Side-chain swaps in a minibinder against an autophagy-related protein

The starting design was a 66-residue helical minibinder, modelled with its first helix, the following loop and its third helix lying against an autophagy-related protein.

Target sequence: MARTSFKMEHDLEKRQSESARIRDKYPDRIPVIVEKAGKTDVPEIDKKKYLVPADLTVGQFVYVVRKRIKLSPEKAIFVFVKNTLPPTASLMSAIYEENKDEDGFLYMTYSGENTFGSA

Starting design: PSLYERRLYIDYLDILIGGPVPSWDKIDEKEFERKIEEFEKKYGKDAEKYIRILREEFEKLKREYQ

Folding the sequences together gives this model.
Amino acid sequence: MARTSFKMEHDLEKRQSESARIRDKYPDRIPVIVEKAGKTDVPEIDKKKYLVPADLTVGQFVYVVRKRIKLSPEKAIFVFVKNTLPPTASLMSAIYEENKDEDGFLYMTYSGENTFGSA
Amino acid sequence: PSLYERRLYIDYLDILIGGPVPSWDKIDEKEFERKIEEFEKKYGKDAEKYIRILREEFEKLKREYQ
Repeated sequence: MARTSFKMEHDLEKRQSESARIRDKYPDRIPVIVEKAGKTDVPEIDKKKYLVPADLTVGQFVYVVRKRIKLSPEKAIFVFVKNTLPPTASLMSAIYEENKDEDGFLYMTYSGENTFGSA
Repeated sequence: PSLYERRLYIDYLDILIGGPVPSWDKIDEKEFERKIEEFEKKYGKDAEKYIRILREEFEKLKREYQ
């Protein structure tokens, strides 16, 4: 069901413990949670948890997200970090360091609409 | 880069990011090998250098998981 977010399924202490373990085990990777924004006309992603190479660009990651949701070529997808569209040329490591949650994960949300949270 | 080259690279990234580790505490070697076979079948010789990289990453993840 679309109503169970990662934060709703796991309390803060467990999320912090898991992200710390992941960062220690896989120091060259960024732990990312990808979720669909509220109600939007795009499909649910089949997997929300990603270990992303630190030197991947936002644009490259968005291509993988598009592939996984099987979005038709004519439809747009917008991927947000903290309600803002990150520059596609930015490194995922740079986005992570600036935007990581207090729990140590980077949260990204996708929508078929270019206006997140403000309509 | 050509459409073919872009598609090849995106398929490589998809395996790199999601193929061998379906969740953070679980390694799925059979799924990884299936993905590698699919990739090699689709791109032939052009996949060779990427498959080598993917296998090195998979072995690293397996060692660290254990």

On binder helix 1, I17 sat among target Y50, F61 and V64, while binder D11 and D14 faced the basic patch of target K67 and R68. In the loop, binder W24 lay against a largely hydrophobic surface that included target I22 and L51. Helix 3 met target Y26, D28 and R29.

All structures and effects described here were computed, and none was confirmed by experiment. Swaps always refer to the binder, and each variant was compared with the parent sequence, meaning the best design up to that point.

(1) L16I/G18A/L61M/E64S changed L16, which touched target R29 and P53, G18, whose backbone bonded to target K47, and L61 and E64 beside target Y26. When introduced into this binder, the swaps had no clear effect on predicted binding and were not kept. I16 lost target P53, while A18 gained target Y50 and M61 reached target R29, so gains and losses may have cancelled.

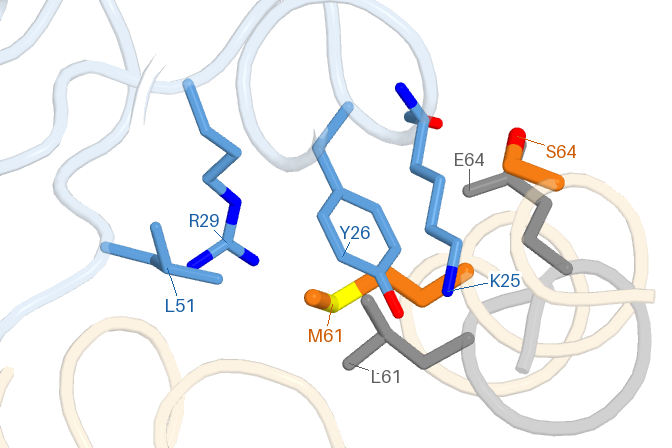
L61M and E64S near target K25, Y26, R29 and L51, with old side chains gray, new ones orange and target residues blue. Dashes in these pictures mark polar contacts in a single prediction; the description keeps to bonds found in a majority of the models.

(2) L61Q replaced the helix 3 leucine resting on target Y26. Relative to the parent sequence, it left the modelled association about the same and was set aside. Q61 only grazed that tyrosine and the binder shifted, exchanging some contacts for others, which suggested that the leucine's packing was dispensable.

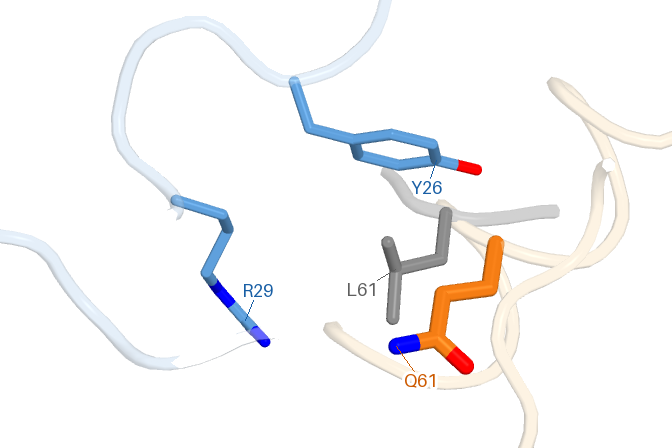
L61Q with target Y26 and R29.

(3) Y65A removed a helix 3 ring that made only glancing contact with target K25 and Y26. The variant appeared in the prediction to bind far more strongly than the parent sequence, and took its place. A65 made equally little contact, and binder D25 gained a salt bridge to target R21. That bridge had also formed in variant 1 without net benefit, so the contacts did not readily explain the gain.

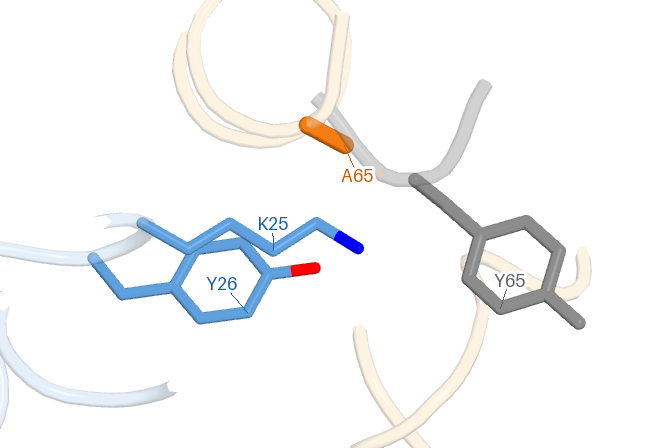
Y65A with target K25 and Y26.

(4) L13I/D14G/L16T/A65L altered L13 on target Q60 and V64, D14 paired with target K67 and R68, L16 on target P53, and the peripheral A65. Introduced together, the swaps were predicted to impair binding severely and were discarded. No reliable placement of the binder emerged. Loss of the aspartate's charge was a plausible cause, though not separable from the other swaps.

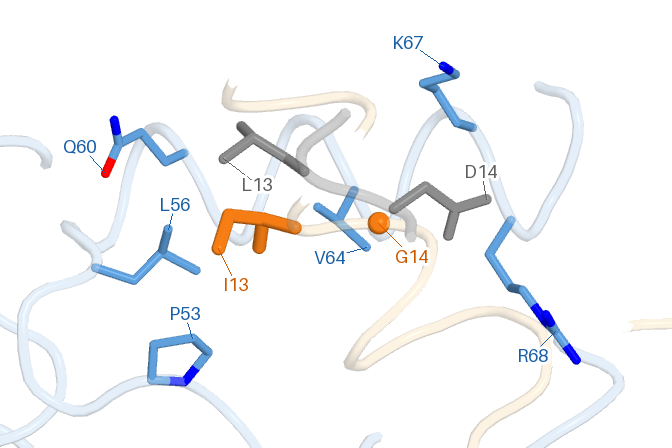
L13I and D14G with target P53, L56, Q60, V64, K67 and R68.

(5) I17M changed the isoleucine seated in the pocket of target Y50, L56, F61 and V64. Relative to the parent sequence, it greatly weakened the predicted association and was dropped. M17 reached target V52 and P53 but left Y50. The pocket may prefer a compact side chain branched next to the backbone, at the beta carbon, over a long flexible one.

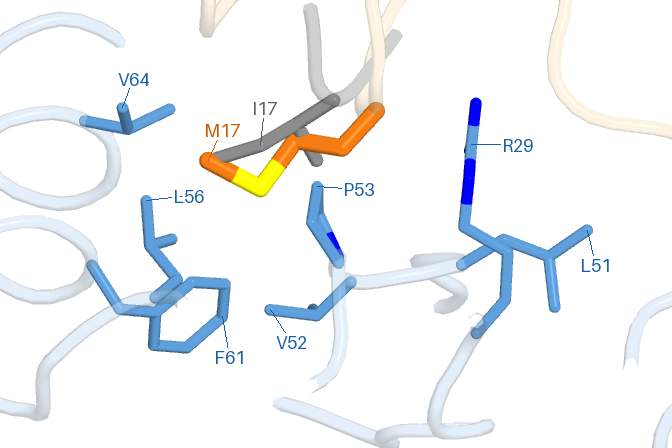
I17M with target R29, L51, V52, P53, L56, F61 and V64.

(6) I17L placed an isomer of isoleucine in the same pocket. This variant seemed, as modelled, to bind less strongly than the parent sequence, so I17 stayed. L17 also exchanged target Y50 for V52, and binder L16 lost its backbone hydrogen bond to target R29. Because leucine matches isoleucine in size but branches farther out, shape was the likely cause.

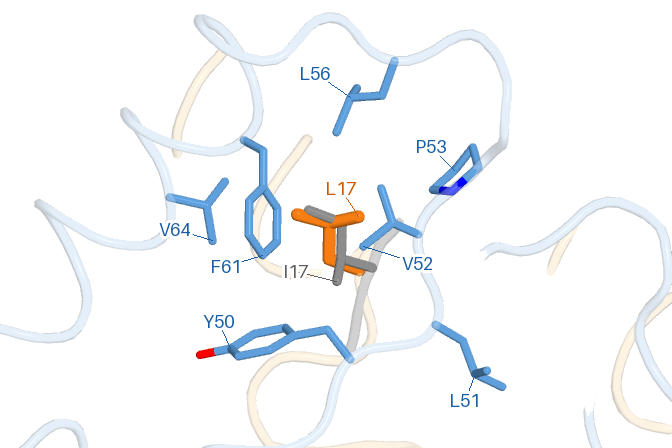
I17L with target Y50, L51, V52, P53, L56, F61 and V64.

(7) D14G removed the side chain that lay against target V64 and formed salt bridges with target K67 and R68. In this binder, the swap sharply impaired computed binding and was rejected. The bridges vanished, and binder I10 lost contact with target K67. The missing charge probably mattered, and glycine may also have loosened the helix.

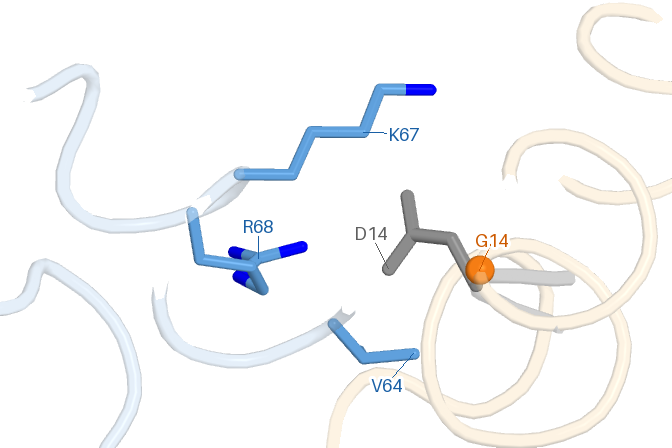
D14G with target V64, K67 and R68.

(8) D14M replaced the same bridging aspartate with an uncharged side chain. Compared with the parent sequence, it weakened the predicted association greatly, and D14 was retained. M14 still lay against target V64 and K67 but formed no salt bridge, and binder D11 lost its own. Since methionine suits helices and preserved the packing, lost charge best explained both results at this position.

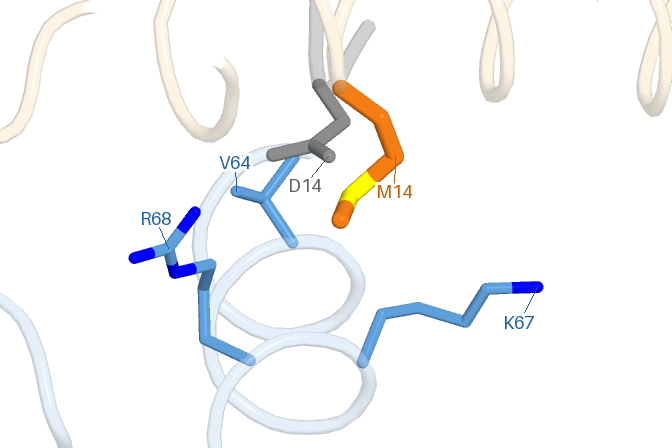
D14M with target V64, K67 and R68.

(9) L16W enlarged the residue that rested on target P53 and made a backbone hydrogen bond to target R29. The variant was predicted to bind far less strongly than the parent sequence and was not kept. W16 preserved those contacts and added packing against target R29. The ring may have been too bulky, but the contacts themselves did not explain the loss.

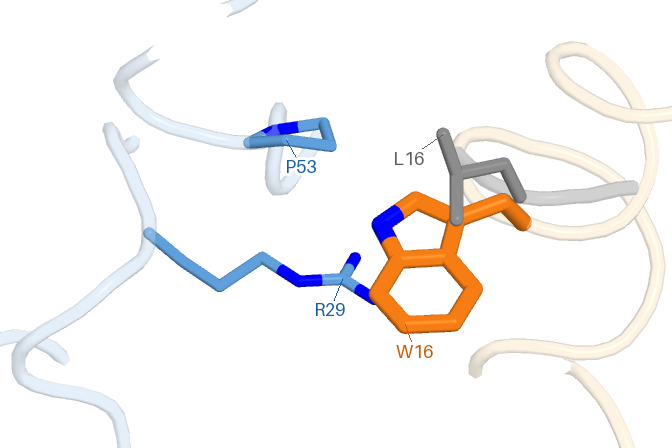
L16W with target R29 and P53.

(10) I17L/V21Y/K60H/E64N changed the pocket isoleucine, V21 on target L51, K60 paired with target D28, and E64 on target Y26. When combined in this binder, the swaps badly impaired modelled binding and were discarded. L17 again lost target Y50, and H60 had no stable partner. The broken salt bridge may have added to the cost already seen for leucine.

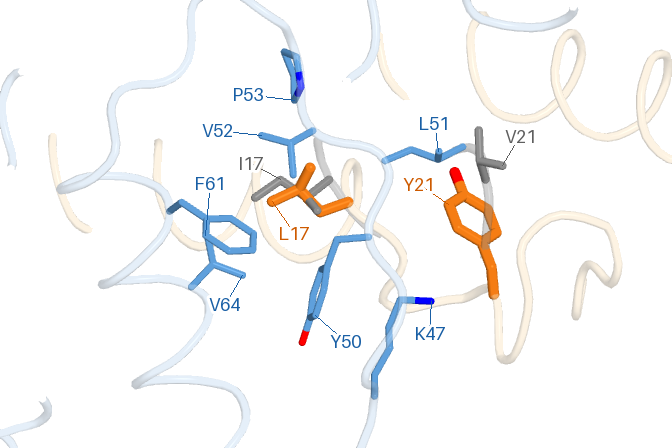
I17L and V21Y with target K47, Y50, L51, V52, P53, F61 and V64.

(11) G18N/G19P/S23D/E64Q changed three loop residues with little or no target contact, plus E64, which lay on target Y26 near the like-charged target D28. Relative to the parent sequence, the set strengthened the predicted association and was carried forward. N18 settled against target K47 and Y50, P19 met target L51, and Q64 hydrogen-bonded to target D28, while D23 only brushed target R21. Binder I17 gained a backbone-to-backbone hydrogen bond with target L51. A stiffer loop and relief of charge repulsion could both have helped, but no swap was tested alone.

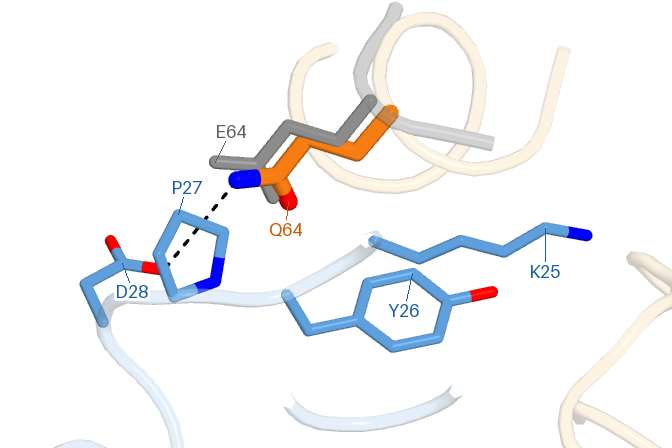
E64Q with target K25, Y26, P27 and D28.

(12) D11Q neutralized a helix 1 residue that formed a salt bridge with target K67. The variant appeared in the model to bind less strongly than the parent sequence, so D11 stayed. Q11 hardly reached the lysine, suggesting that a neutral amide could not replace the charge attraction.

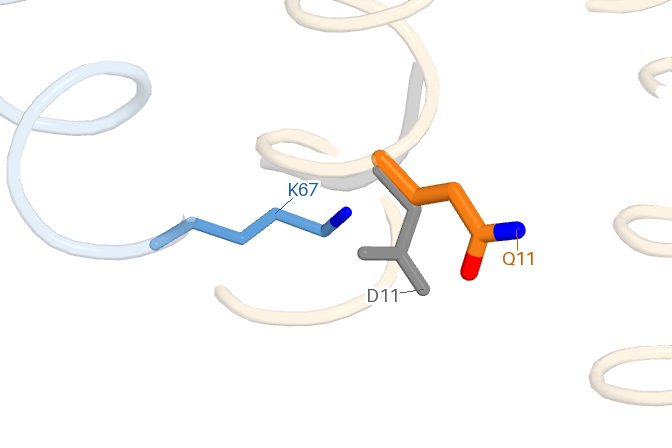
D11Q with target K67.

(13) L13W/D14S/I17L/Q64N altered L13 on target Q60, the bridging D14, the pocket isoleucine, and Q64 beside target Y26 and D28. Once introduced, the swaps were predicted to impair binding severely and were dropped. The binder could not be placed with confidence. Earlier single swaps pointed to positions 14 and 17, without excluding the others.

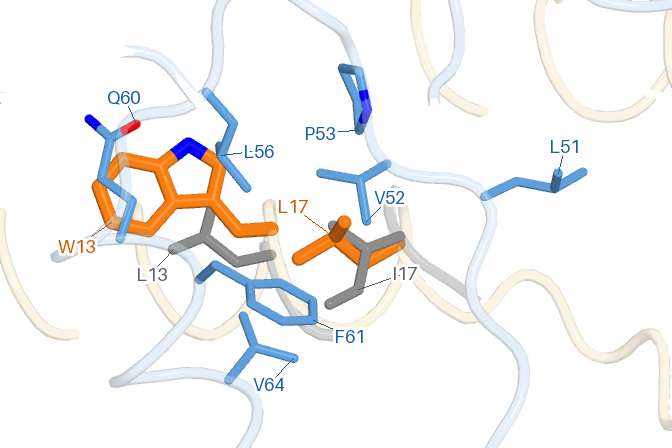
I17L and L13W with target L51, V52, P53, L56, Q60, F61 and V64.

(14) I17L/V21L/Q64E/A65R changed the pocket isoleucine, the lightly engaged V21, Q64 bonded to target D28, and A65, which made a backbone hydrogen bond to target K25. Against the parent sequence, the computed association was much weaker, and the set was rejected. L17 lost target Y50, R65 brought positive charge near target K25, and binder K60 lost its bridge to target D28. Poorer pocket fit and mismatched charges probably combined.

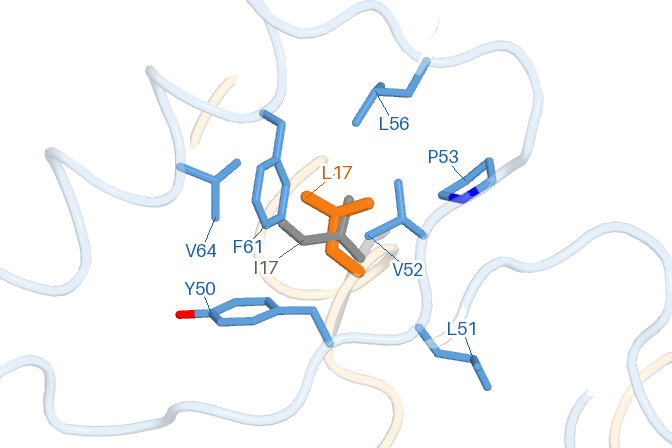
I17L with target Y50, L51, V52, P53, L56, F61 and V64.

(15) I10R/N18Y/P19F/A65F replaced I10 on target Y63 and K67, N18 on target K47 and Y50, P19 on target L51, and A65 beside target K25. The variant seemed by prediction to bind far less strongly than the parent sequence and was not kept. R10 retained the packing, but F19 scarcely met target L51, and binder I17 lost its backbone bond to that residue. A disturbed loop or added positive charge by the basic patch may have contributed.

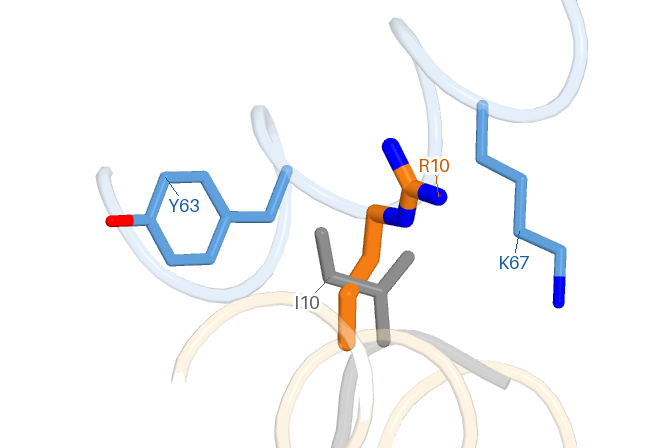
I10R with target Y63 and K67.

(16) I10Q/I17L/P19G/A65F changed I10 on target Y63 and K67, the pocket isoleucine, P19 on target L51, and A65 by target K25. Placed in this binder, the swaps greatly impaired predicted binding and were discarded. G19 made no lasting contact, L17 lost target Y50 and L51, and binder D14 lost its bridge to target R68. Helix 1 and the loop apparently sat less well, though no single swap could be blamed.

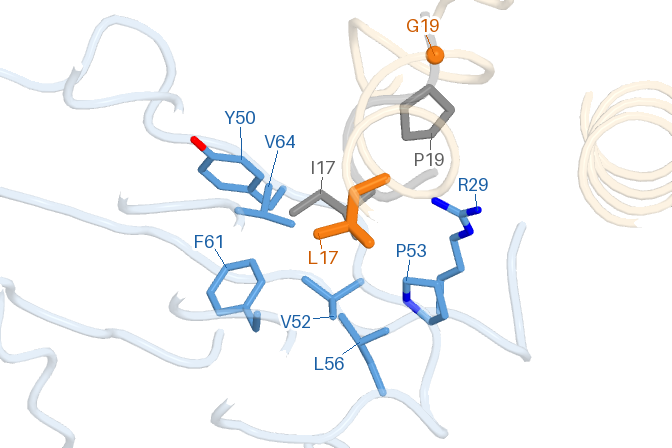
I17L and P19G with target R29, Y50, V52, P53, L56, F61 and V64.

(17) Y9K/L16S/I17R/L61I altered Y9, hydrogen-bonded to target Q60, along with L16 on target P53, the pocket isoleucine, and L61 on target Y26 and R29. Relative to the parent sequence, the set weakened the modelled association drastically and was dropped. No dependable binding geometry was obtained. Burying arginine in a hydrophobic pocket is costly and was a likely, though not isolated, cause.

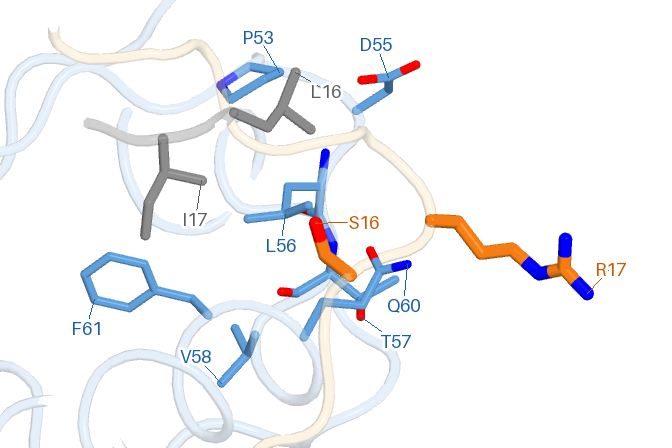
I17R and L16S, laid onto the earlier design's pose, with target P53, D55, L56, T57, V58, Q60 and F61.

(18) I17V shortened the residue that touched target Y50, V52, F61 and V64 and shared a backbone hydrogen bond with target L51. The variant appeared in the prediction to bind more strongly than the parent sequence and was adopted. V17 kept all these contacts, consistent with a preference for beta branching. The contacts did not show why valine surpassed isoleucine, particularly as binder L61 lost target R29 and binder Q64 lost its bond to target D28.

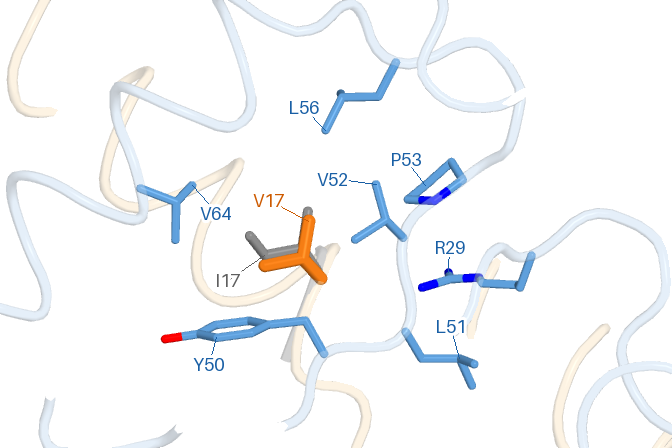
I17V with target R29, Y50, L51, V52, P53, L56 and V64.

The best design overall was variant 18, carrying I17V/G18N/G19P/S23D/E64Q/Y65A. Its predicted binding was far better than that of the starting design, and its interface was modelled with confidence.

Final design: PSLYERRLYIDYLDILVNPPVPDWDKIDEKEFERKIEEFEKKYGKDAEKYIRILREEFEKLKRQAQ

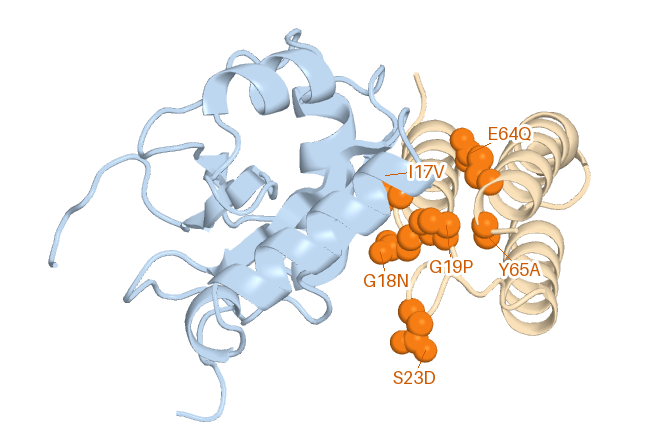
The final complex, with the target pale blue, the binder pale orange and side chains that differ from the start as orange spheres.

The predictions favored a compact, beta-branched hydrophobic residue at binder position 17, valine ahead of isoleucine, to meet target Y50, V52, F61 and V64 while pairing its backbone with target L51. They also favored aspartate at binder positions 14 and 11, facing the basic patch of target K67 and R68, with position 14 appearing the more sensitive. Leucine was preferred to tryptophan at position 16, and alanine to tyrosine at position 65. Binder N18, P19, D23 and Q64 were supported only as a group, and position 61 tolerated glutamine. Binder Y9, I10, L13, W24, E57 and K60 completed the interface but were never changed alone. The computed outcomes argued against leucine or methionine at position 17, neutral residues at 11 or 14, and large rings at 16 or 65, and, less directly, against charge in the pocket or like charges beside target K25 and D28.